# Reading the interface between a minibinder and shikimate kinase

The binder covers a surface of shikimate kinase from Clostridia that is built from several helices and their neighbouring loops, with hydrophobic side chains lying among charged ones. The binder itself is a minibinder of 67 residues and three helices. All structures and binding effects here are model predictions, and experiments might show something different.

Target sequence: MKNIILCGFMGCGKTTVGENLKKKSGMNLIDTDAYIEETEGMTISKIFEKYGESYFRDLEYKACKELSKKSGIIISTGGGALTFQRNVDVLKENGTIVLIDVPLEVLKERLKNDTTRPLLQRPDKDKAMKELYEKRMPLYKNASDVVINGDNSPLKVASDILNAVK

Starting binder sequence: QFTSQEVVAIMEFMYFYILDKPGDPQAEEGIRALKFFAKNALKNPELSPDARKKAKEYLKLAKELEQ

The predicted pose of the binder on its target:
């Protein structure tokens, strides 16, 4: 039926929640960044390095249009994708946009405790993260049809999403 | 060719993209890409002082993360 579109700031658990949604619903899960990488034959980082942000955002819009033609799938959106109204508009035509809303302080604690990311520690990360969060979260809230409290287990968040989008 | 503003935006996005890919081979690819991009940006004599400072910081960070 309608797609489920996952939106949220880094560390909100989109990947894990999406995997739990797939298990509970049987719906296929597609990550927009992975879709772009597959269709372009190169990583997102390489695309940015060679072609810049504007080019990547056009590819992202193309991916959103292509995926919105599918039905009954879970679409996990890449960082910043739903700050662009054209992506929001096209995905809403056949989908429900769900914001996994996590307070910034909870996100900061999750990243501090994440031993799989020790390589990415820099002194001013918290300031940069705060600035980006304050820029993006109002846009994410405006884009979303449903807001789910993401300060819960991924299993609980997935259940709450399914109950909200029935 | 990127403007100084675009250079900063690209490096910042690459950094946050790497942060969001925990324990993934793509994180290592992202670190190498960030290093290469920052190094190339520093070759531009027209780069603004702020963008140059940030490129030096990201280049140093990327080199440390490769170890």
């Amino acid at each position: 039926m309608k797609n489920i579109i996952l939106c949220g700031f880094m560390g909100c658990g989109k990947t894990t929640v999406g995997e739990n949604l797939k298990k509970k619903s049987g719906m296929n899960l597609i990550d927009t960044d992975a879709y772009i990488e597959e269709t372009e034959g190169m990583t997102i980082s390489k695309i940015f390095e060679k072609y810049g942000e504007s080019y990547f955002r056009d590819l992202e819009y193309k991916a959103c249009k292509e995926l919105s033609k599918k039905s009954g799938i879970i679409i996990s959106t890449g960082g910043g994708a739903l700050t662009f109204q054209r992506n929001v508009d096209v995905l809403k035509e056949n989908g429900t946009i769900v914001l996994i809303d996590v307070p910034l302080e909870v996100l900061k604690e999750r990243l501090k405790n994440d031993t799989t990311r020790p390589l990415l520690q820099r002194p001013d990360k918290d300031k940069a993260m705060k600035e980006l969060y304050e820029k993006r979260m109002p846009l994410y809230k405006n884009a979303s049809d449903v807001v789910i409290n993401g300060d819960n287990s991924p299993l609980k968040v997935a259940s709450d999403i399914l109950n909200a989008v029935k | 060719q990127f403007t100084s503003q675009e250079v900063v935006a690209i490096m910042e996005f690459m950094y946050f993209y790497i942060l969001d890919k925990p324990g993934d081979p793509q994180a290592e690819e992202g670190i190498r890409a960030l290093k290469f991009f920052a190094k190339n940006a520093l070759k531009n004599p027209e780069l603004s002082p702020d963008a140059r400072k940030k490129a030096k910081e990201y280049l140093k960070l990327a080199k440390e993360l490769e170890q």

At the start, the binder's first helix reaches from target Ile44, Phe48 and Gly52 across to target Met10, Leu120 and Leu132. Its second helix rests on target Thr43, Ser45 and Glu49, and its third meets target Leu119 and Arg122. Each design is made from, and compared with, the baseline, meaning the best design so far. Changes always name binder residues.

## The helical face around target Phe48

Phe13Trp appears inconsequential for predicted binding. Binder Phe13 lies against target Phe48, and the larger tryptophan keeps that contact while also reaching target Ile44. The extra contact brings no evident advantage, so the starting design remains the baseline.

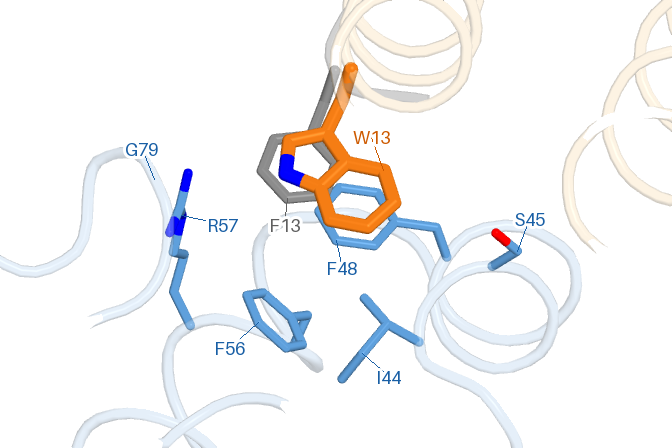
Phe13Trp, with the old side chain in gray, the new one in orange and target residues, including Ile44 and Phe48, in blue. Here and below, any dashes link polar atoms that lie close in one sampled model; only those that persist from model to model count as bonds in the text.

If the binder is given Gln26Glu, it is expected to bind the target about as well as before. The glutamine, on the second helix, only grazes target Glu37, and glutamate puts a second negative charge nearby. Any repulsion may matter little at so marginal a contact. Gln26 stays.

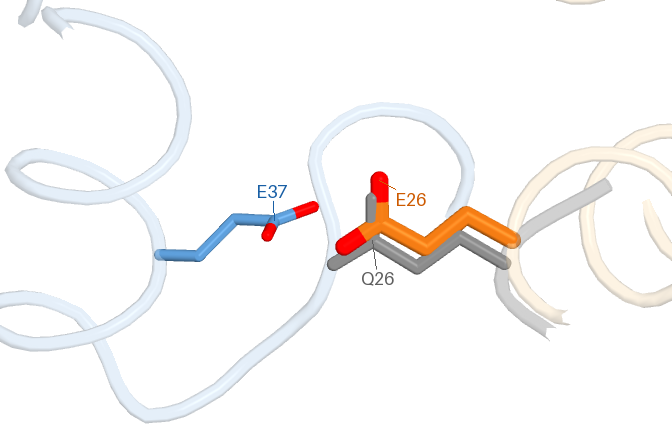
Gln26Glu beside target Glu37.

For Phe13Ala, the prediction is that binding improves greatly. Alanine still touches target Phe48 and now meets target Glu53. Binder Tyr17 also settles against Phe48, although binder Leu19 leaves target Leu120. A plausible reading is that either aromatic ring crowds this spot, whereas a methyl group lets the helix sit more comfortably. This design becomes the baseline.

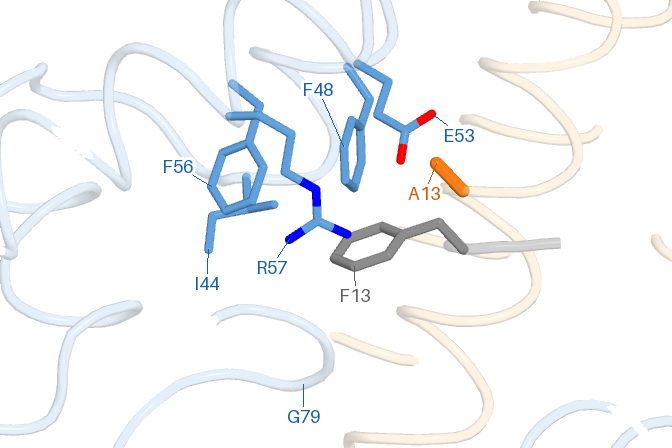
Phe13Ala among target Phe48, Glu53 and Arg57.

## The first helix and its flanking contacts

With Ile10Thr/Phe16Glu/Asp24Thr, the binder is predicted to hold the target far more firmly. Binder Thr10 keeps isoleucine's contact with target Gly52, adds target Phe48 and hydrogen-bonds to the backbone of target Glu53. Binder position 16 trades packing against target Leu132 for contact with target Met10 and a salt bridge to target Arg136. Binder position 24 has no lasting contact before or after.

The binder also shifts, and its Glu12 pairs with target Lys135. The hydroxyl and carboxylate both seem well matched to their polar partners, but no single change can take the credit. All three enter the baseline.

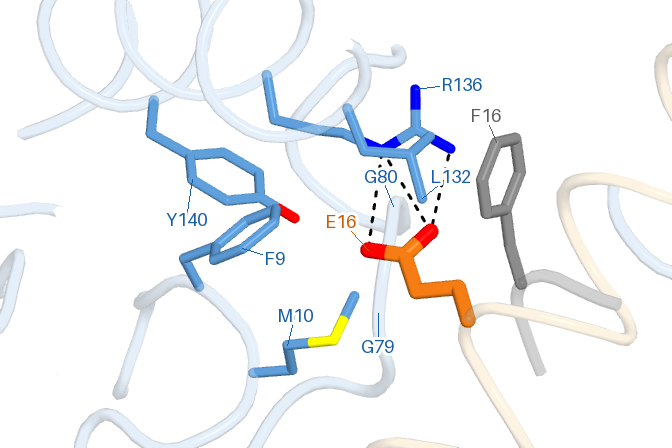
Phe16Glu with target Met10, Leu132 and Arg136.

Introduced into the baseline, Phe2Trp/Ala13Val/Phe37Ile produces a large loss in predicted binding. Binder Trp2 still covers target Tyr51 and Gly52, Val13 still meets target Phe48, and Ile37 makes fuller contact with target Phe48 and Glu49. Elsewhere some contacts form, but binder Thr10 loses target Gly52 and binder Tyr15 loses target Leu132. Branched valine may fit poorly where alanine sits, though its effect is not isolated. The changes are dropped.

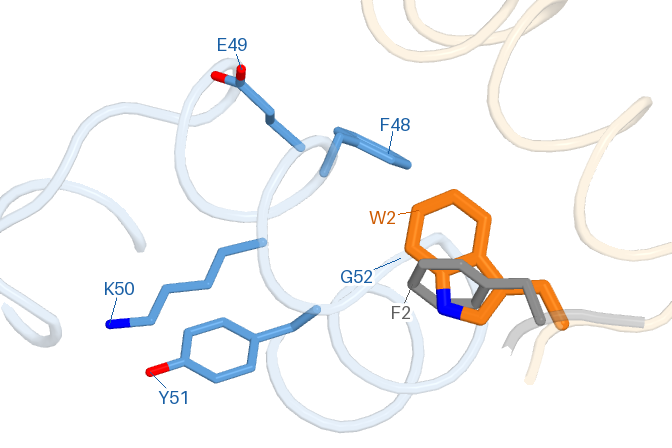
Phe2Trp near target Tyr51 and Gly52.

The Ala9Lys/Ala13Phe/Gly23Gln variant is computed to bind much less tightly than the baseline. Binder Lys9 only brushes target Glu53, against which alanine packs. The restored Phe13 reaches beyond target Phe48 to Glu53 and Arg57, and binder Gln23 turns a faint loop contact into packing and a hydrogen bond with target Thr116. The binder shifts, however, and its Glu12 loses the salt bridge to target Lys135. Renewed bulk at position 13 is one possible cause, and none of the changes is kept.

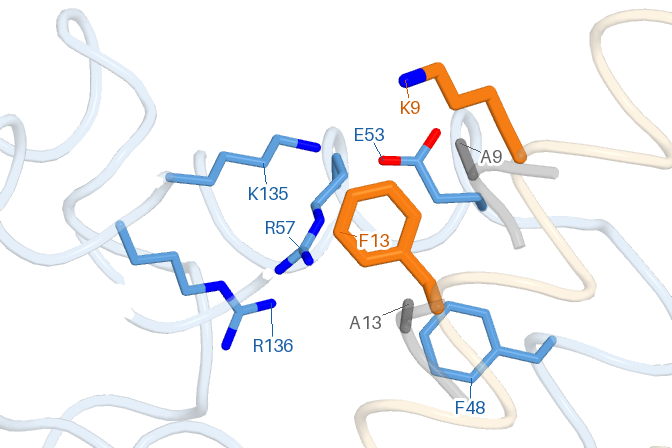
Ala13Phe and Ala9Lys with target Phe48, Glu53, Arg57 and Lys135.

Ala13Tyr appears detrimental to predicted binding. Tyrosine keeps the contact with target Phe48, adds target Ile44, Phe56, Arg57 and Gly79, and hydrogen-bonds to target Asp33. Meanwhile binder Thr10 loses both its contact with target Gly52 and its hydrogen bond to the target backbone. This single change suggests that a large residue here gains contacts at its neighbours' expense. Ala13 stays.

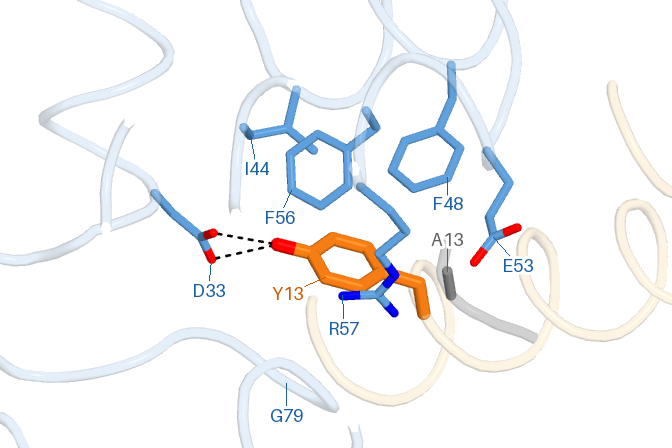
Ala13Tyr among target Asp33, Ile44, Phe48, Phe56 and Arg57.

If the binder is given Ala13Ile/Ile18Thr/Phe37Arg, it is expected to bind far worse. In the baseline, Ala13 rests on target Phe48, Ile18 has no stable partner and Phe37 skims target Phe48 and Glu49. The variant cannot be placed reliably on the target, so there are no new contacts to explain the loss. The baseline stands.

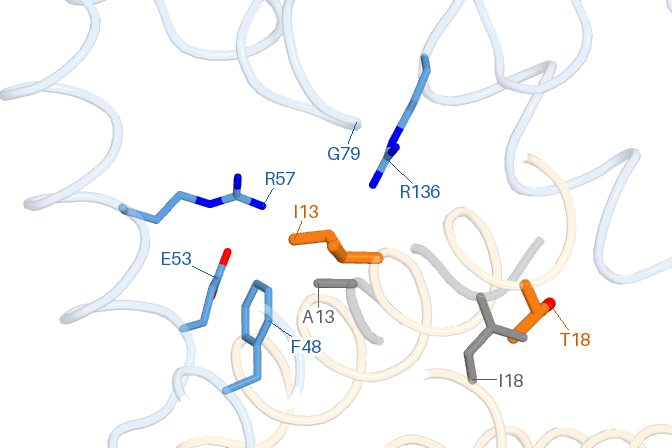
Ala13Ile and Ile18Thr with target Phe48, Glu53 and Arg57.

## The target's Arg117 loop and Gly52 turn

For Ile18Phe, the prediction is that binding worsens. Where isoleucine makes no consistent contact, the ring just reaches target Arg117 and Leu120, and binder Pro22 gains target Leu111. These contacts do not account for the decline. Ile18 is retained.

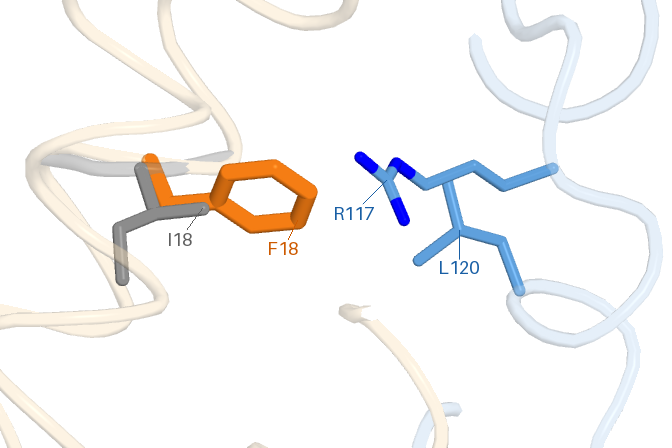
Ile18Phe near target Arg117 and Leu120.

With Gly23Asn, the modelled binder holds the target about as firmly as before. Glycine lightly touches target Thr116 and Arg117, while asparagine packs against Thr116 and hydrogen-bonds to its backbone. The new bond may do little more than replace one to water. Gly23 stays.

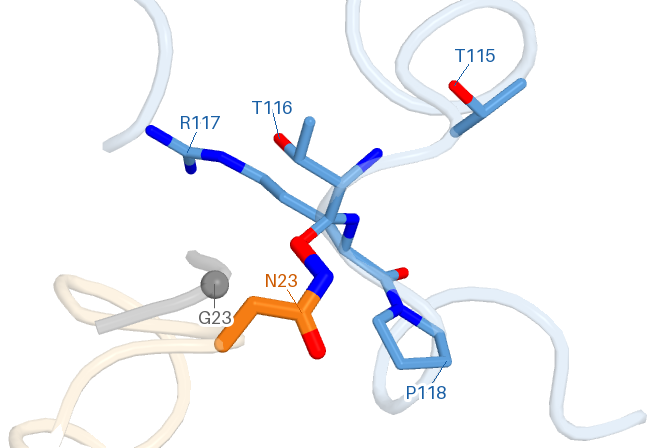
Gly23Asn beside target Thr116 and Arg117.

Introduced into the baseline, Thr10Tyr produces a loss in computed binding. Tyrosine lies against target Phe48 and Glu53, but lacks threonine's contact with target Gly52 and its hydrogen bond to the Glu53 backbone. Binder Phe2 also comes away from target Tyr51 and Gly52. Both side chains carry a hydroxyl, but tyrosine probably holds it too far out to serve the same purpose. Thr10 is kept.

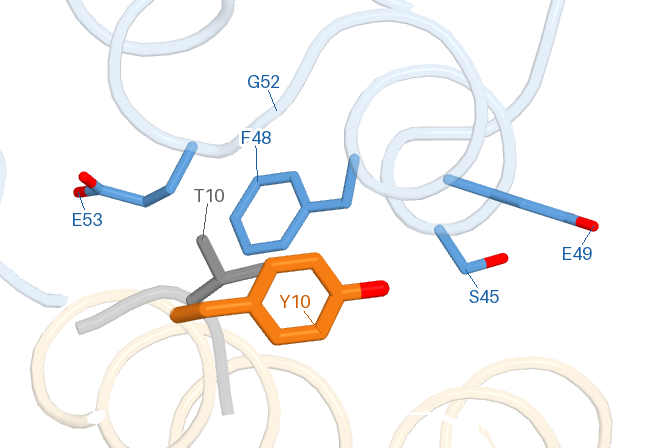
Thr10Tyr with target Phe48, Gly52 and Glu53.

The Pro22Ala variant is predicted to bind much more tightly than the baseline. Proline, in the loop after the first helix, only skims target Asp114, Thr116 and Arg117, whereas alanine packs against target Leu119 and Leu120. The binder shifts, and its Glu16 gains target Leu132 and takes over from binder Glu12 the salt bridge to target Lys135. Proline restricts backbone geometry, so replacing it may free the loop to reach the hydrophobic leucine pair. This design becomes the baseline.

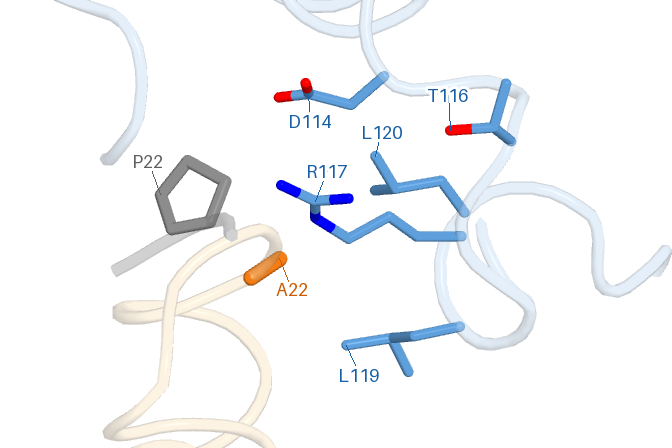
Pro22Ala with target Thr116, Arg117, Leu119 and Leu120.

## The surface around target Met10 and Arg136

Tyr17Arg/Asp20Met/Glu29Phe appears strongly detrimental to predicted binding. Binder Arg17 keeps tyrosine's contacts with target Ile44 and Phe48 and forms salt bridges to target Asp33 and Glu60, but it also approaches the positive target Arg57. Binder position 20 exchanges its salt bridge with target Arg136 for packing against target Met10. Binder Phe29 loses glutamate's hydrogen bond to target Thr43 and scarcely reaches target Ser45.

The binder shifts as well. The lost polar contacts may outweigh the new ones, though the three effects cannot be separated, and the baseline is unchanged.

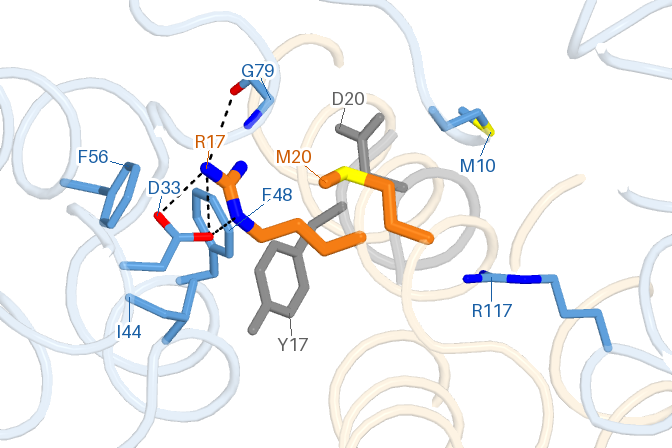
Tyr17Arg and Asp20Met with target Met10, Asp33, Ile44 and Phe48.

If the binder is given Leu19Thr/Asp20Trp/Ala22His, it is expected to bind worse. Binder position 19 moves from target Met10 and Leu119 to Ala128 and Leu132, while binder His22 keeps target Leu120 but trades Leu119 for Lys125. Binder Trp20 spreads over target Phe9, Met10, Gly79, Arg136 and Tyr140, yet cannot form aspartate's salt bridge. The bridges from binder Lys21 to target Asp33 and from binder Glu64 to target Arg122 also disappear. Broader packing seems not to repay these combined losses, and the changes are set aside.

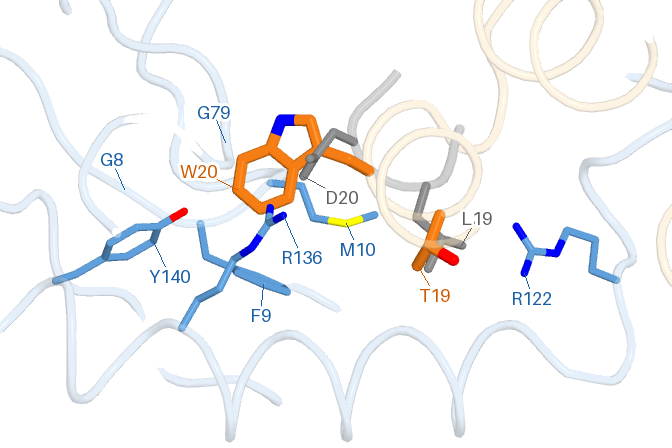
Asp20Trp and Leu19Thr among target Phe9, Met10, Arg136 and Tyr140.

For Asp20Glu, the prediction is that binding holds. The longer acid preserves the salt bridge to target Arg136 and adds contact with target Met10 and Gly79. In exchange, binder Glu16 loses target Lys135 and binder Leu19 loses target Leu119. Either acid seems to serve, and Asp20 stays.

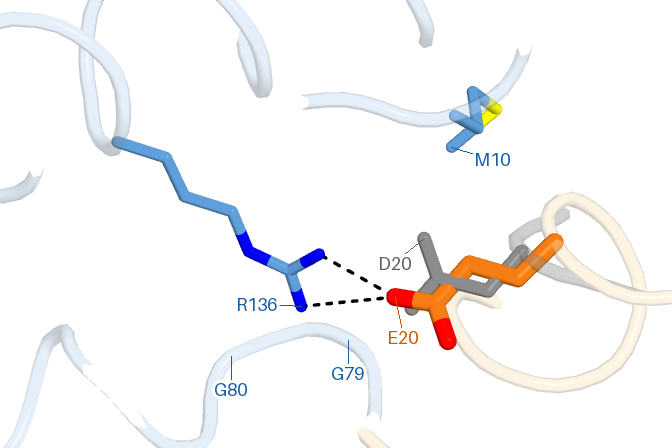
Asp20Glu with target Met10, Gly79 and Arg136.

## The second helix at target Ser45

With Gly30Ala, the binder is computed to hold the target about as firmly as the baseline does. Both residues hydrogen-bond to target Ser45 through their own backbone, which probably explains why an added methyl group matters little. Gly30 is retained.

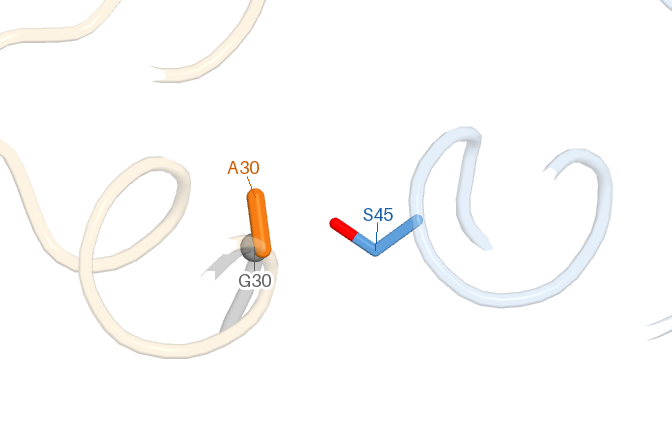
Gly30Ala beside target Ser45.

## The interface as a whole

The best design overall carries Ile10Thr/Phe13Ala/Phe16Glu/Pro22Ala/Asp24Thr. It is predicted to bind far better than the start, and its interface is modelled with confidence.

Final binder sequence: QFTSQEVVATMEAMYEYILDKAGTPQAEEGIRALKFFAKNALKNPELSPDARKKAKEYLKLAKELEQ

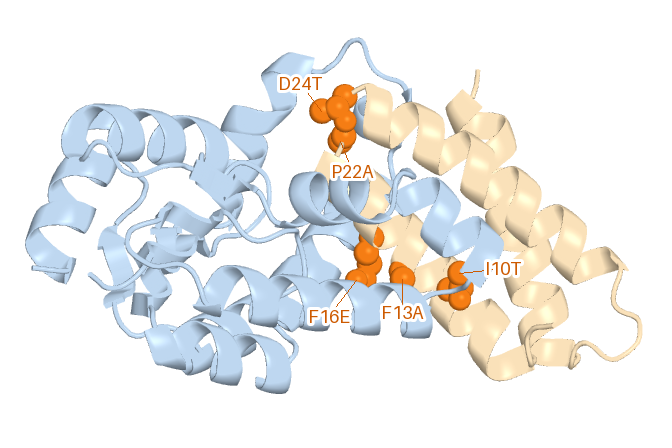
The whole final complex, with the target in pale blue, the binder in pale orange and the side chains that differ from the start as orange spheres.

The predictions favor a binder whose first helix presents small side chains to the target patch of Phe48, Gly52 and Glu53. At binder position 13, alanine does better than phenylalanine or tyrosine, and tryptophan is no advance on phenylalanine. At position 10, threonine offers a short hydrogen-bonding side chain and does better than tyrosine. Binder Phe2, Met14 and Tyr17 supply the surrounding packing.

Farther along, the predictions favor alanine over proline at binder position 22, beside target Leu119 and Leu120. Acids at binder positions 16 and 20 appear to suit the positive patch of target Lys135 and Arg136, although that charge is only ever added or removed alongside other changes. Binder positions 23, 26 and 30 tolerate the modest single changes tried, without predicted gain.

The things to avoid are bulk at binder positions 10 and 13, phenylalanine at 18 and, less certainly, branched residues at 13 or hydrophobic replacements for the acids at 20 and 29. On this surface, the predictions favor side chains that fit while leaving their neighbours' hydrogen bonds and charge pairs well supported.